# Redesigning an Antibody Fv Against an ASCH Domain-Containing Protein

Target, ASCH domain-containing protein from Chlorobiaceae: MDFSEFVLAFHEQIKVGSIFRNPKKGDSTVMSVKNGKVRYKREESNFYISIEVLYQAYSTFIGRKMSTKDLKAYKPEIFDQNGTPPGHGCNTTFLLCVLVEMNLARSIEGKGVSGDPFFVIIDSY

Starting antibody Fv, each chain numbered sequentially: VH: EVKLQESGPGLVAPSQSLSITCTVSGFSLTSYIVNWVRQPPGKGLEWLGMITGLGSTTYNSALKSRLSISKDNSKSQVFLKMNSLQTDDTARYYCARDNSGDYQYAMDYWGQGTSVTVSS VL: DIELTQSPASLAVSLGQRATISCRASKSSNPYSSRLVFWYQQKPGQPPKLLIYLAKNRHSGVPDRFWGSGSGTDFTLNIHPVEEEDAATYYCQHLYNDIYTFGAGTKLEIK

Modelled complex:
């Protein structure tokens, strides 16, 4: 889907109050969707991510495997707490959950350990 | 209050380049699409191109070889450059905010436009 | 690219009557693209003003006498009752594959 379609689908399917069960532990709750950004809460912390960034990752990995490791390499300033400037690792699993909720991927796979990171296969259609 | 203001040269010779600056206030360029639209005298609206919050650009396919859109987020400015001007490029040039940040995709705020005449 | 055919090019409507302006896209598209239709009003010497977004929704401050309808490839803007201040040119606009396309415009006159 193109950018305008992705953003419309996002707003229809990802509501304030939506809860995502993270693949390892805990929940992420959507707190606001405004000014082109999502604020979500995980374990009493707030995180922010641009909907356009979510789309860029989706678009880059269409029809392929996308892991939390791939995302950290793709945009460390968004997805890697060890980046320069530092990003947030929580954004990786949040994006995976969003794509599954939007039916752009079937399920989150992998064990979330070294050599077997969490991933999705993004549908090309 | 959301405002957009275009600033351009007024008069340009044929074959030269056009540069127009859109200065915005009341919103962040990192969160909203800005569109460029022109209107020849007595004629309809023609979309030229846009720039996203993250800096991605899309252009009118008929004009894209001559167009460049860029921005400076820290100065709240969007720039339109058009090369190889001809007399049929004479128009009023607008910048407009696209309300993509609030999922409407409508051009909800427009500048007043700046008149550009291409003449020898 | 999508061609957008707007009709009529002009119309004259008596005060208090209904004006109907048509906008037709050259392709039927996915559900999201068929909703990416917008209506603008432009008075002489002014920039365009947003009236309707996503085919049917009135922008803030737009009176109830303006309303949009349509689906697929066929969209309408309705004005009822028409008032003196509605004399303007009206544009439809479509967004498809991140390309923005305007209709040719419809000039509304009050007779």
């Amino acid at each position: 889907m193109d950018f305008s379609e992705f953003v419309l689908a996002f707003h229809e399917q990802i509501k304030v109050g939506s809860i995502f069960r993270n693949p390892k532990k805990g929940d992420s709750t959507v707190m606001s969707v405004k000014n082109g950004k999502v604020r979500y809460k995980r374990e009493e912390s707030n995180f922010y991510i641009s909907i356009e960034v979510l789309y860029q990752a989706y678009s880059t990995f269409i029809g392929r495997k996308m892991s939390t490791k791939d995302l950290k390499a793709y945009k460390p300033e968004i997805f890697d707490q060890n980046g320069t400037p530092p990003g947030h690792g929580c954004n990786t699993t949040f994006l995976l959950c969003v794509l599954v909720e939007m039916n752009l991927a079937r399920s989150i796979e992998g064990k979330g350990v070294s050599g077997d990171p969490f991933f999705v296969i993004i549908d090309s259609y | 209050e959301v405002k957009l203001q275009e600033s351009g040269p007024g008069l340009v010779a044929p074959s030269q380049s056009l540069s127009i600056t859109c200065t915005v206030s009341g919103f962040s360029l990192t969160s909203y699409i800005v569109n460029w639209v022109r209107q020849p005298p007595g004629k309809g609206l023609e979309w030229l191109g846009m720039i996203t919050g993250l800096g991605s650009t899309t252009y009118n396919s008929a004009l894209k070889s001559r167009l460049s859109i860029s921005k400076d987020n820290s100065k709240s400015q969007v720039f339109l450059k058009m090369n190889s001007l001809q007399t049929d490029d004479t128009a009023r040039y607008y910048c407009a905010r696209d309300n993509s940040g609030d999922y409407q995709y409508a051009m909800d705020y427009w500048g007043q436009g700046t008149s550009v005449t291409v003449s020898s | 690219d999508i061609e957008l055919t707007q009709s009529p090019a002009s119309l004259a409507v008596s005060l208090g009557q209904r004006a109907t302006i048509s906008c037709r896209a050259s392709k039927s598209s996915n559900p999201y693209s068929s909703r990416l239709v917008f209506w603008y009003q432009q008075k002489p010497g002014q920039p365009p003003k947003l009236l309707i977004y996503l085919a049917k929704n009135r922008h803030s401050g737009v009176p109830d006498r303006f309303w949009g309808s349509g689906s697929g490839t066929d969209f309408t803007l309705n004005i009822h009752p028409v008032e003196e201040e509605d004399a303007a040119t009206y544009y439809c606009q479509h967004l498809y594959n991140d390309i923005y396309t305007f209709g040719a415009g419809t000039k509304l006159e009050i007779k």

The structures are computed models, and whether each change helped or hurt binding was likewise a computational prediction that no experiment has confirmed.

## L:S29L

The first mutant carried a single swap in CDR-L1, L:S29L, and its predicted affinity was essentially unchanged. The reference stayed as it was. L:Ser29 had no lasting contact with the target, and neither did the leucine that replaced it. H:Tyr103 gained packing on target Val33, but with no visible benefit. A greasier side chain probably adds little where it has nothing to pack against.

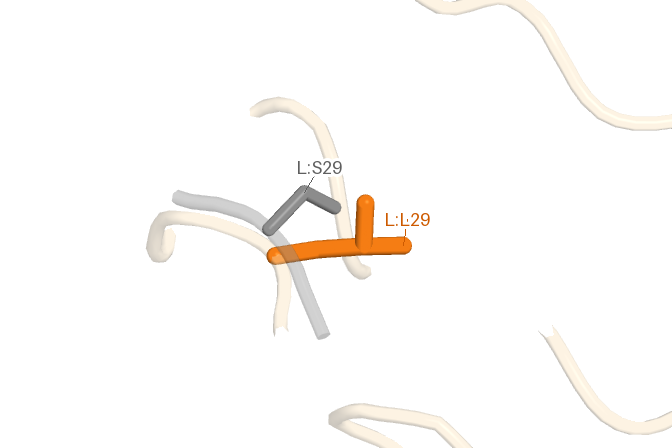
L:S29L in CDR-L1, with the old side chain in gray and the new one in orange; no target residue lies close enough to be drawn in blue. The close-ups each come from a single predicted structure, whose polar contacts are dashed; the description keeps to bonds found in a majority of the models.

## L:Y32D

L:Y32D, also in CDR-L1, was predicted to weaken binding severely, so it was not kept. In the reference, L:Tyr32 packed on target Glu5, Leu8 and Ala9. The mutant could not be placed reliably on the target, so its contacts cannot be read. A likely reason is charge: aspartate gives up the aromatic surface and brings a negative group towards Glu5, with Glu12 also nearby.

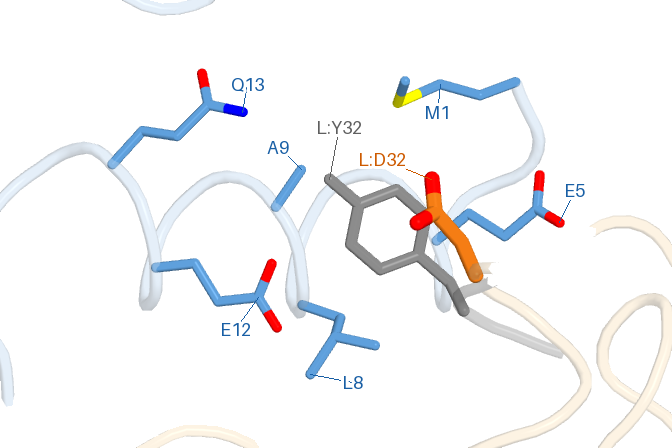
L:Y32D beside target residues Met1, Glu5, Leu8, Ala9, Glu12 and Gln13.

## L:Y32R and L:D98F

This mutant paired L:Y32R with L:D98F in CDR-L3, and predicted binding was far weaker. The reference was retained. L:Asp98 had packed on target Asp2 and Phe3, and its side chain hydrogen-bonded to Ser4 and to the backbone of Phe3 and Ser4, despite the like charge of Asp2 close by. Phenylalanine cannot make those side-chain hydrogen bonds, which may have contributed. With no dependable pose and two swaps made together, the blame cannot be assigned.

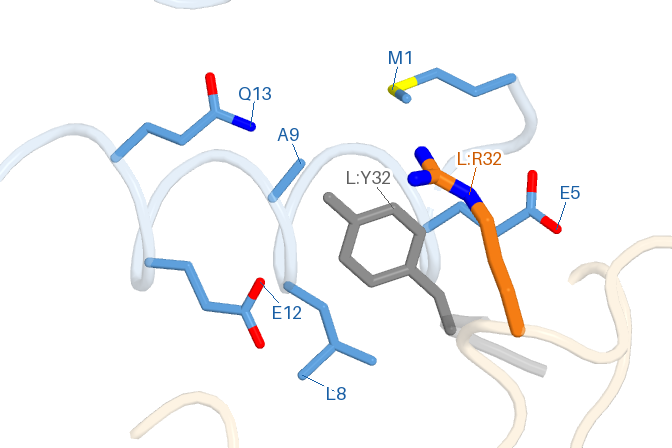
L:Y32R laid onto the earlier design's pose, near target residues Met1, Glu5, Leu8, Ala9, Glu12 and Gln13.

## L:L95S and L:N97F

Two CDR-L3 swaps, L:L95S and L:N97F, were together predicted to be highly damaging, and neither was carried forward. L:Leu95 had packed on target Ser4, while the backbone of L:Asn97 had hydrogen-bonded to Asp2. The modelled complex was again too uncertain to show what replaced these contacts. Serine offers less nonpolar surface and phenylalanine is much bulkier than asparagine; either change could have disturbed the loop, and the pair does not separate them.

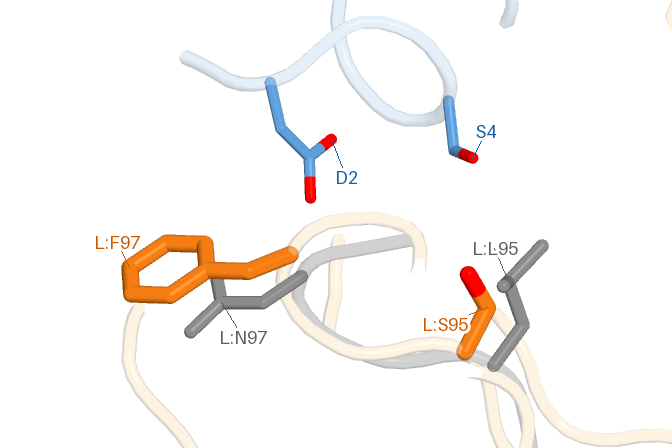
L:L95S and L:N97F near target residues Asp2 and Ser4.

## H:S100L

H:S100L, in CDR-H3, was predicted to strengthen binding and became the new reference. H:Ser100 had made only marginal contact with target Val7; H:Leu100 packed on both Phe3 and Val7. L:Tyr32 also picked up packing on Met1, while the backbone hydrogen bond between H:Gly101 and Gly36 disappeared. The gain plausibly came from burying a nonpolar side chain against two nonpolar neighbours, enough to outweigh the lost hydrogen bond.

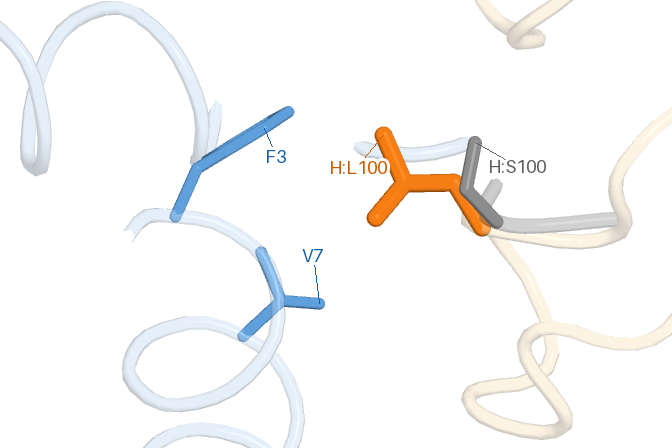
H:S100L beside target residues Phe3 and Val7.

## H:S31D

In CDR-H1, H:S31D left predicted affinity about level, and the reference did not change. H:Ser31 had packed on target Asn35 and hydrogen-bonded to its backbone through its side chain. H:Asp31 gave up both contacts and formed a salt bridge with Lys37 instead. The opposite charges suit each other, but the new interaction seems only to have paid for what was lost.

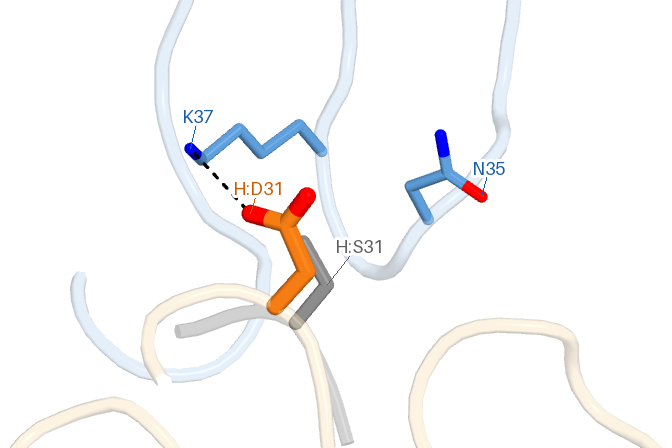
H:S31D near target residues Asn35 and Lys37.

## H:S31I and H:L100M

A mutant combining H:S31I with H:L100M was predicted to be tolerated, with no meaningful change, and was not adopted. H:Ile31 lost the serine's hydrogen bond but packed on target Asn35 and Lys37. H:Met100 kept the packing on Phe3 and Val7, as might be expected of another large nonpolar side chain. H:Tyr105 gained hydrogen bonds to the backbone of Val7 and Leu8 and packing on Leu8, yet the total did not improve.

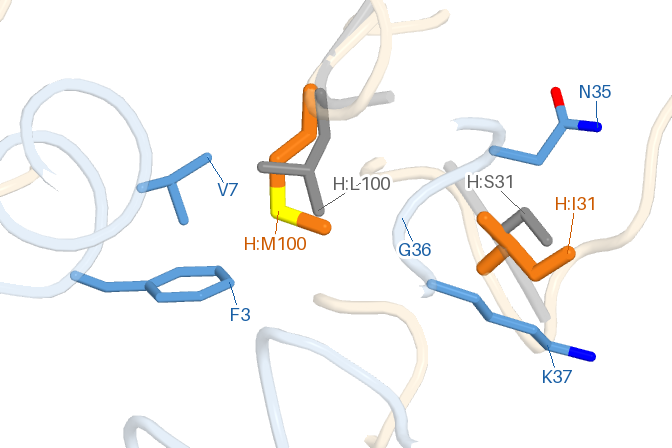
H:S31I and H:L100M with target residues Phe3, Val7, Asn35, Gly36 and Lys37.

## H:S31R

With H:S31R, predicted binding was weaker than the reference, which was kept. The arginine lost the serine's packing and hydrogen bond at target Asn35, and made only slight contact with Asn35 and Lys37. Its positive charge probably sat poorly near that lysine, the same residue H:Asp31 had engaged in a salt bridge.

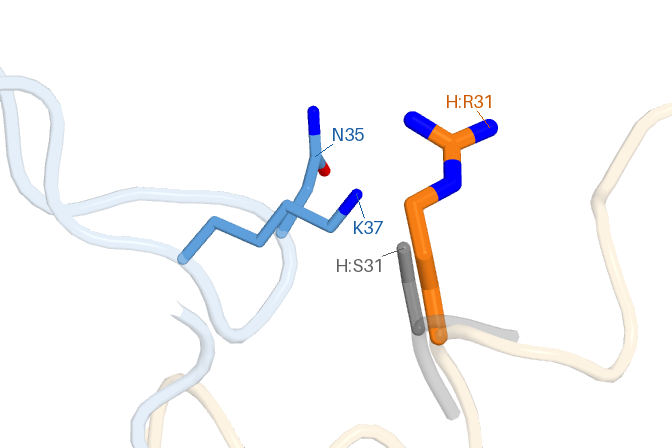
H:S31R near target residues Asn35 and Lys37.

## H:G101L

Predicted affinity rose with H:G101L in CDR-H3, and this mutant became the new reference. H:Gly101 had only grazed target His11, Asn35 and Gly36. H:Leu101 packed on Asn35 and Gly36. Glycine has no side chain to fill space, so the added contact surface is a reasonable explanation.

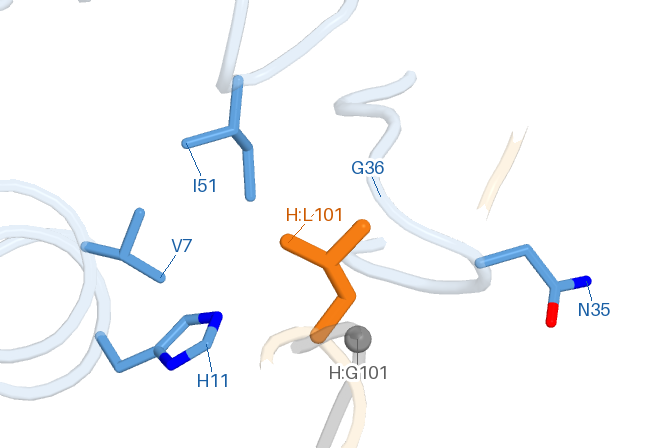
H:G101L with target residues Val7, His11, Asn35, Gly36 and Ile51.

## H:D102G and L:Y32R

Pairing H:D102G in CDR-H3 with L:Y32R was predicted to be advantageous, and both swaps entered the reference. L:Tyr32 had packed on target Met1, Glu5, Leu8 and Ala9 and hydrogen-bonded to Gln13. L:Arg32 kept the packing on Glu5, Leu8 and Ala9 and added salt bridges with Glu5 and Glu12, a sensible match of charges. H:Asp102 had barely met Asn35, and H:Gly102 touched His11 just as lightly. Packing of H:Leu100 on Val7 and a hydrogen bond from L:Ser33 to Glu5 were lost. The contacts point towards the arginine, but neither swap was tested alone here.

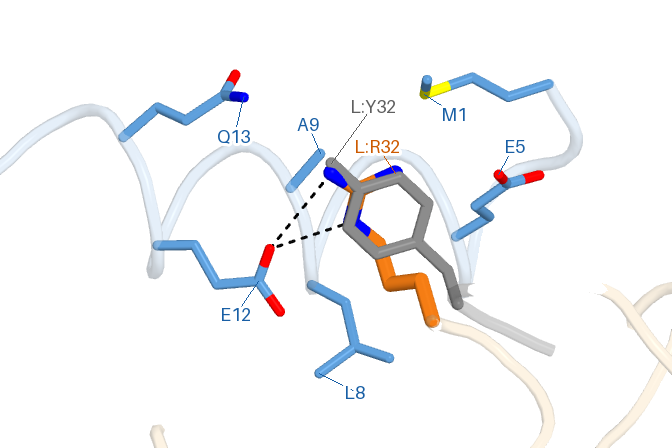
L:Y32R among target residues Met1, Glu5, Leu8, Ala9, Glu12 and Gln13.

## H:S31D, H:G53A, H:A106G and L:S33R

This four-swap mutant, H:S31D, H:G53A, H:A106G and L:S33R, was predicted to bind more strongly and became the reference. H:Asp31 now kept packing on target Asn35 while forming its salt bridge with Lys37. L:Ser33 had scarcely met Glu5; L:Arg33 formed salt bridges with Asp2 and Glu5. H:Ala53 still only brushed Glu52, and position H:106 had no lasting contact before or after. The backbone of H:Thr30 gained a hydrogen bond to Lys37, and H:Leu101 regained one with Gly36. Better charge pairing may explain the gain, but credit cannot be divided among the four.

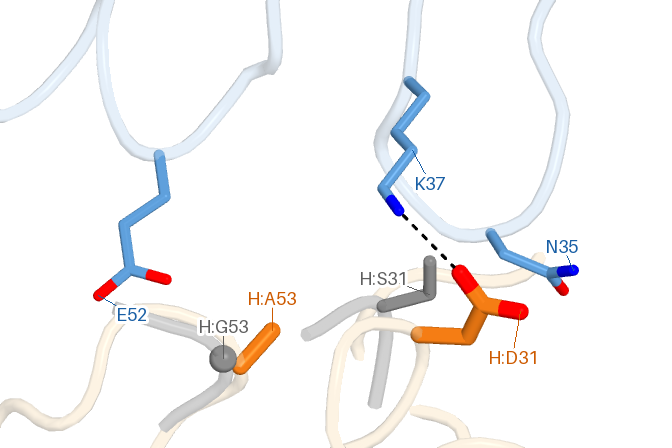
H:S31D and H:G53A near target residues Asn35, Lys37 and Glu52.

## H:G102D and L:D98Y

H:G102D and L:D98Y together were predicted to weaken binding drastically, and the reference was left alone. H:Asp102 did gain packing on target Lys34 and Asn35 and hydrogen bonds to the backbone of Asn35 and Gly36. However, H:Tyr32 lost its packing and hydrogen bond at Asn35, and L:Tyr98 kept only the packing on Phe3. L:Asn97 made new contacts with Asp2, Phe3 and Ser4. The lost polar contacts of L:Asp98 may have mattered most, though the pairing leaves that open.

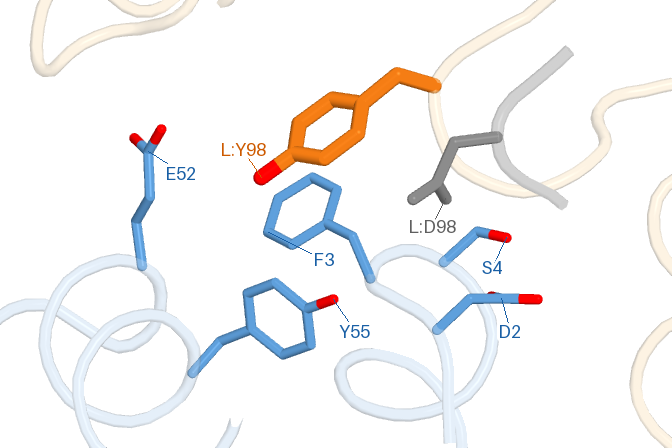
L:D98Y with target residues Asp2, Phe3, Ser4, Glu52 and Tyr55.

## H:Y32L

H:Y32L, a lone swap in CDR-H1, was predicted to be damaging, and the tyrosine stayed. H:Tyr32 had both packed on and hydrogen-bonded to target Asn35; H:Leu32 retained only the packing. Leucine's side chain cannot hydrogen-bond, so the loss of that interaction with a polar residue is the likely cause.

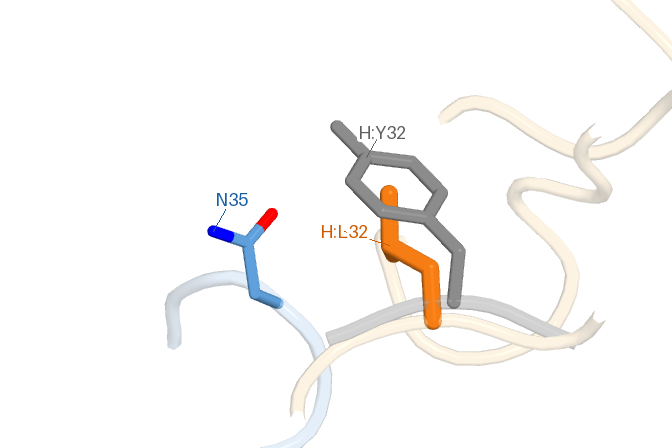
H:Y32L beside target residue Asn35.

## L:R33S and L:R35K

For L:R33S with L:R35K, predicted binding was about the same, and the reference kept both arginines. L:Ser33 lost the salt bridges with target Asp2 and Glu5, and L:Arg32 lost its own with Glu5. L:Lys35 preserved the salt bridge with Glu12, as its positive charge would allow. The contacts do not explain why losing the others cost so little.

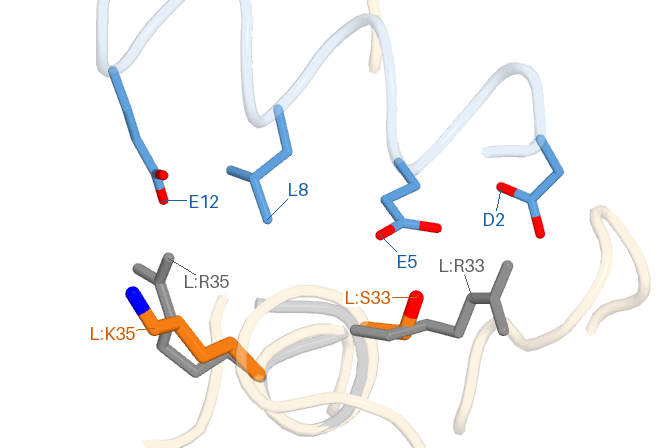
L:R33S and L:R35K near target residues Asp2, Glu5, Leu8 and Glu12.

## H:A53L, H:S56L, H:L101I and H:G102V

The last mutant joined H:A53L, H:S56L, H:L101I and H:G102V, and its predicted affinity fell sharply, so none was kept. H:Leu53 gained a backbone hydrogen bond to target Glu52, H:Ile101 packed on Phe3, Val7 and Ile51, and H:Val102 packed on Asn35; H:Leu56 made only slight contact. Against this, H:Leu101's backbone hydrogen bond with Gly36, H:Thr30's with Lys37, and all of H:Tyr32's contacts with Asn35 vanished. The added nonpolar bulk may have displaced these polar contacts, but no single swap can be blamed.

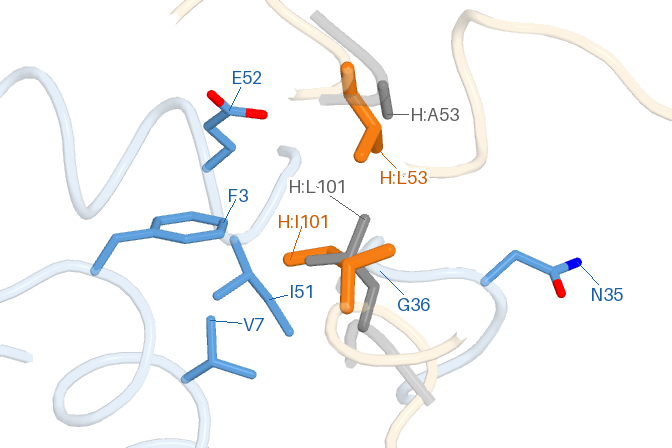
H:A53L and H:L101I with target residues Phe3, Val7, Asn35, Gly36, Ile51 and Glu52.

## The Final Design

The overall best was the mutant that introduced H:S31D, H:G53A, H:A106G and L:S33R on top of H:S100L, H:G101L, H:D102G and L:Y32R. Its predicted binding was far stronger than the starting design's.

Final antibody Fv: VH: EVKLQESGPGLVAPSQSLSITCTVSGFSLTDYIVNWVRQPPGKGLEWLGMITALGSTTYNSALKSRLSISKDNSKSQVFLKMNSLQTDDTARYYCARDNLLGYQYGMDYWGQGTSVTVSS VL: DIELTQSPASLAVSLGQRATISCRASKSSNPRRSRLVFWYQQKPGQPPKLLIYLAKNRHSGVPDRFWGSGSGTDFTLNIHPVEEEDAATYYCQHLYNDIYTFGAGTKLEIK

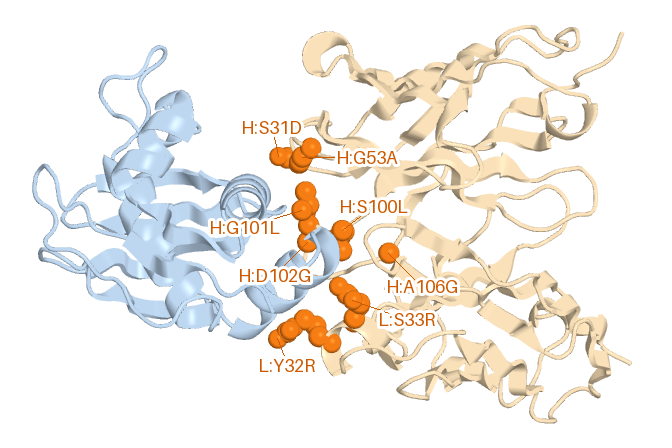
The whole final complex, with the target in pale blue, the binder in pale orange and the side chains that differ from the start as orange spheres.

## What This Target Wants From a Binder

The predictions favor a nonpolar CDR-H3 tip against target Phe3 and its surroundings. Leucine at H:100 and at H:101 each helped when introduced alone; methionine at H:100 appeared tolerable. At H:102, glycine looks safest: aspartate and valine both appeared in sharply weakened mutants that lost H:Tyr32's contacts with Asn35, though always alongside other swaps.

In CDR-H1, H:Tyr32 is worth keeping for its hydrogen bond to Asn35. Near Lys37, H:31 accepts serine or aspartate, while arginine is best avoided.

The light chain faces the acidic residues Asp2, Glu5 and Glu12. Positive charge suits L:32, provided L:Asp98 is kept, since the same arginine failed alongside L:D98F; aspartate at L:32 should be avoided. A positive residue at L:35 maintains the salt bridge with Glu12, whereas arginine at L:33 seems optional.

That acidity does not rule out every negative side chain. L:Asp98 makes several hydrogen bonds around Phe3 and Ser4, and both aromatic replacements appeared in badly weakened pairs. L:Leu95 and L:Asn97 are also best left alone, though they were changed only together.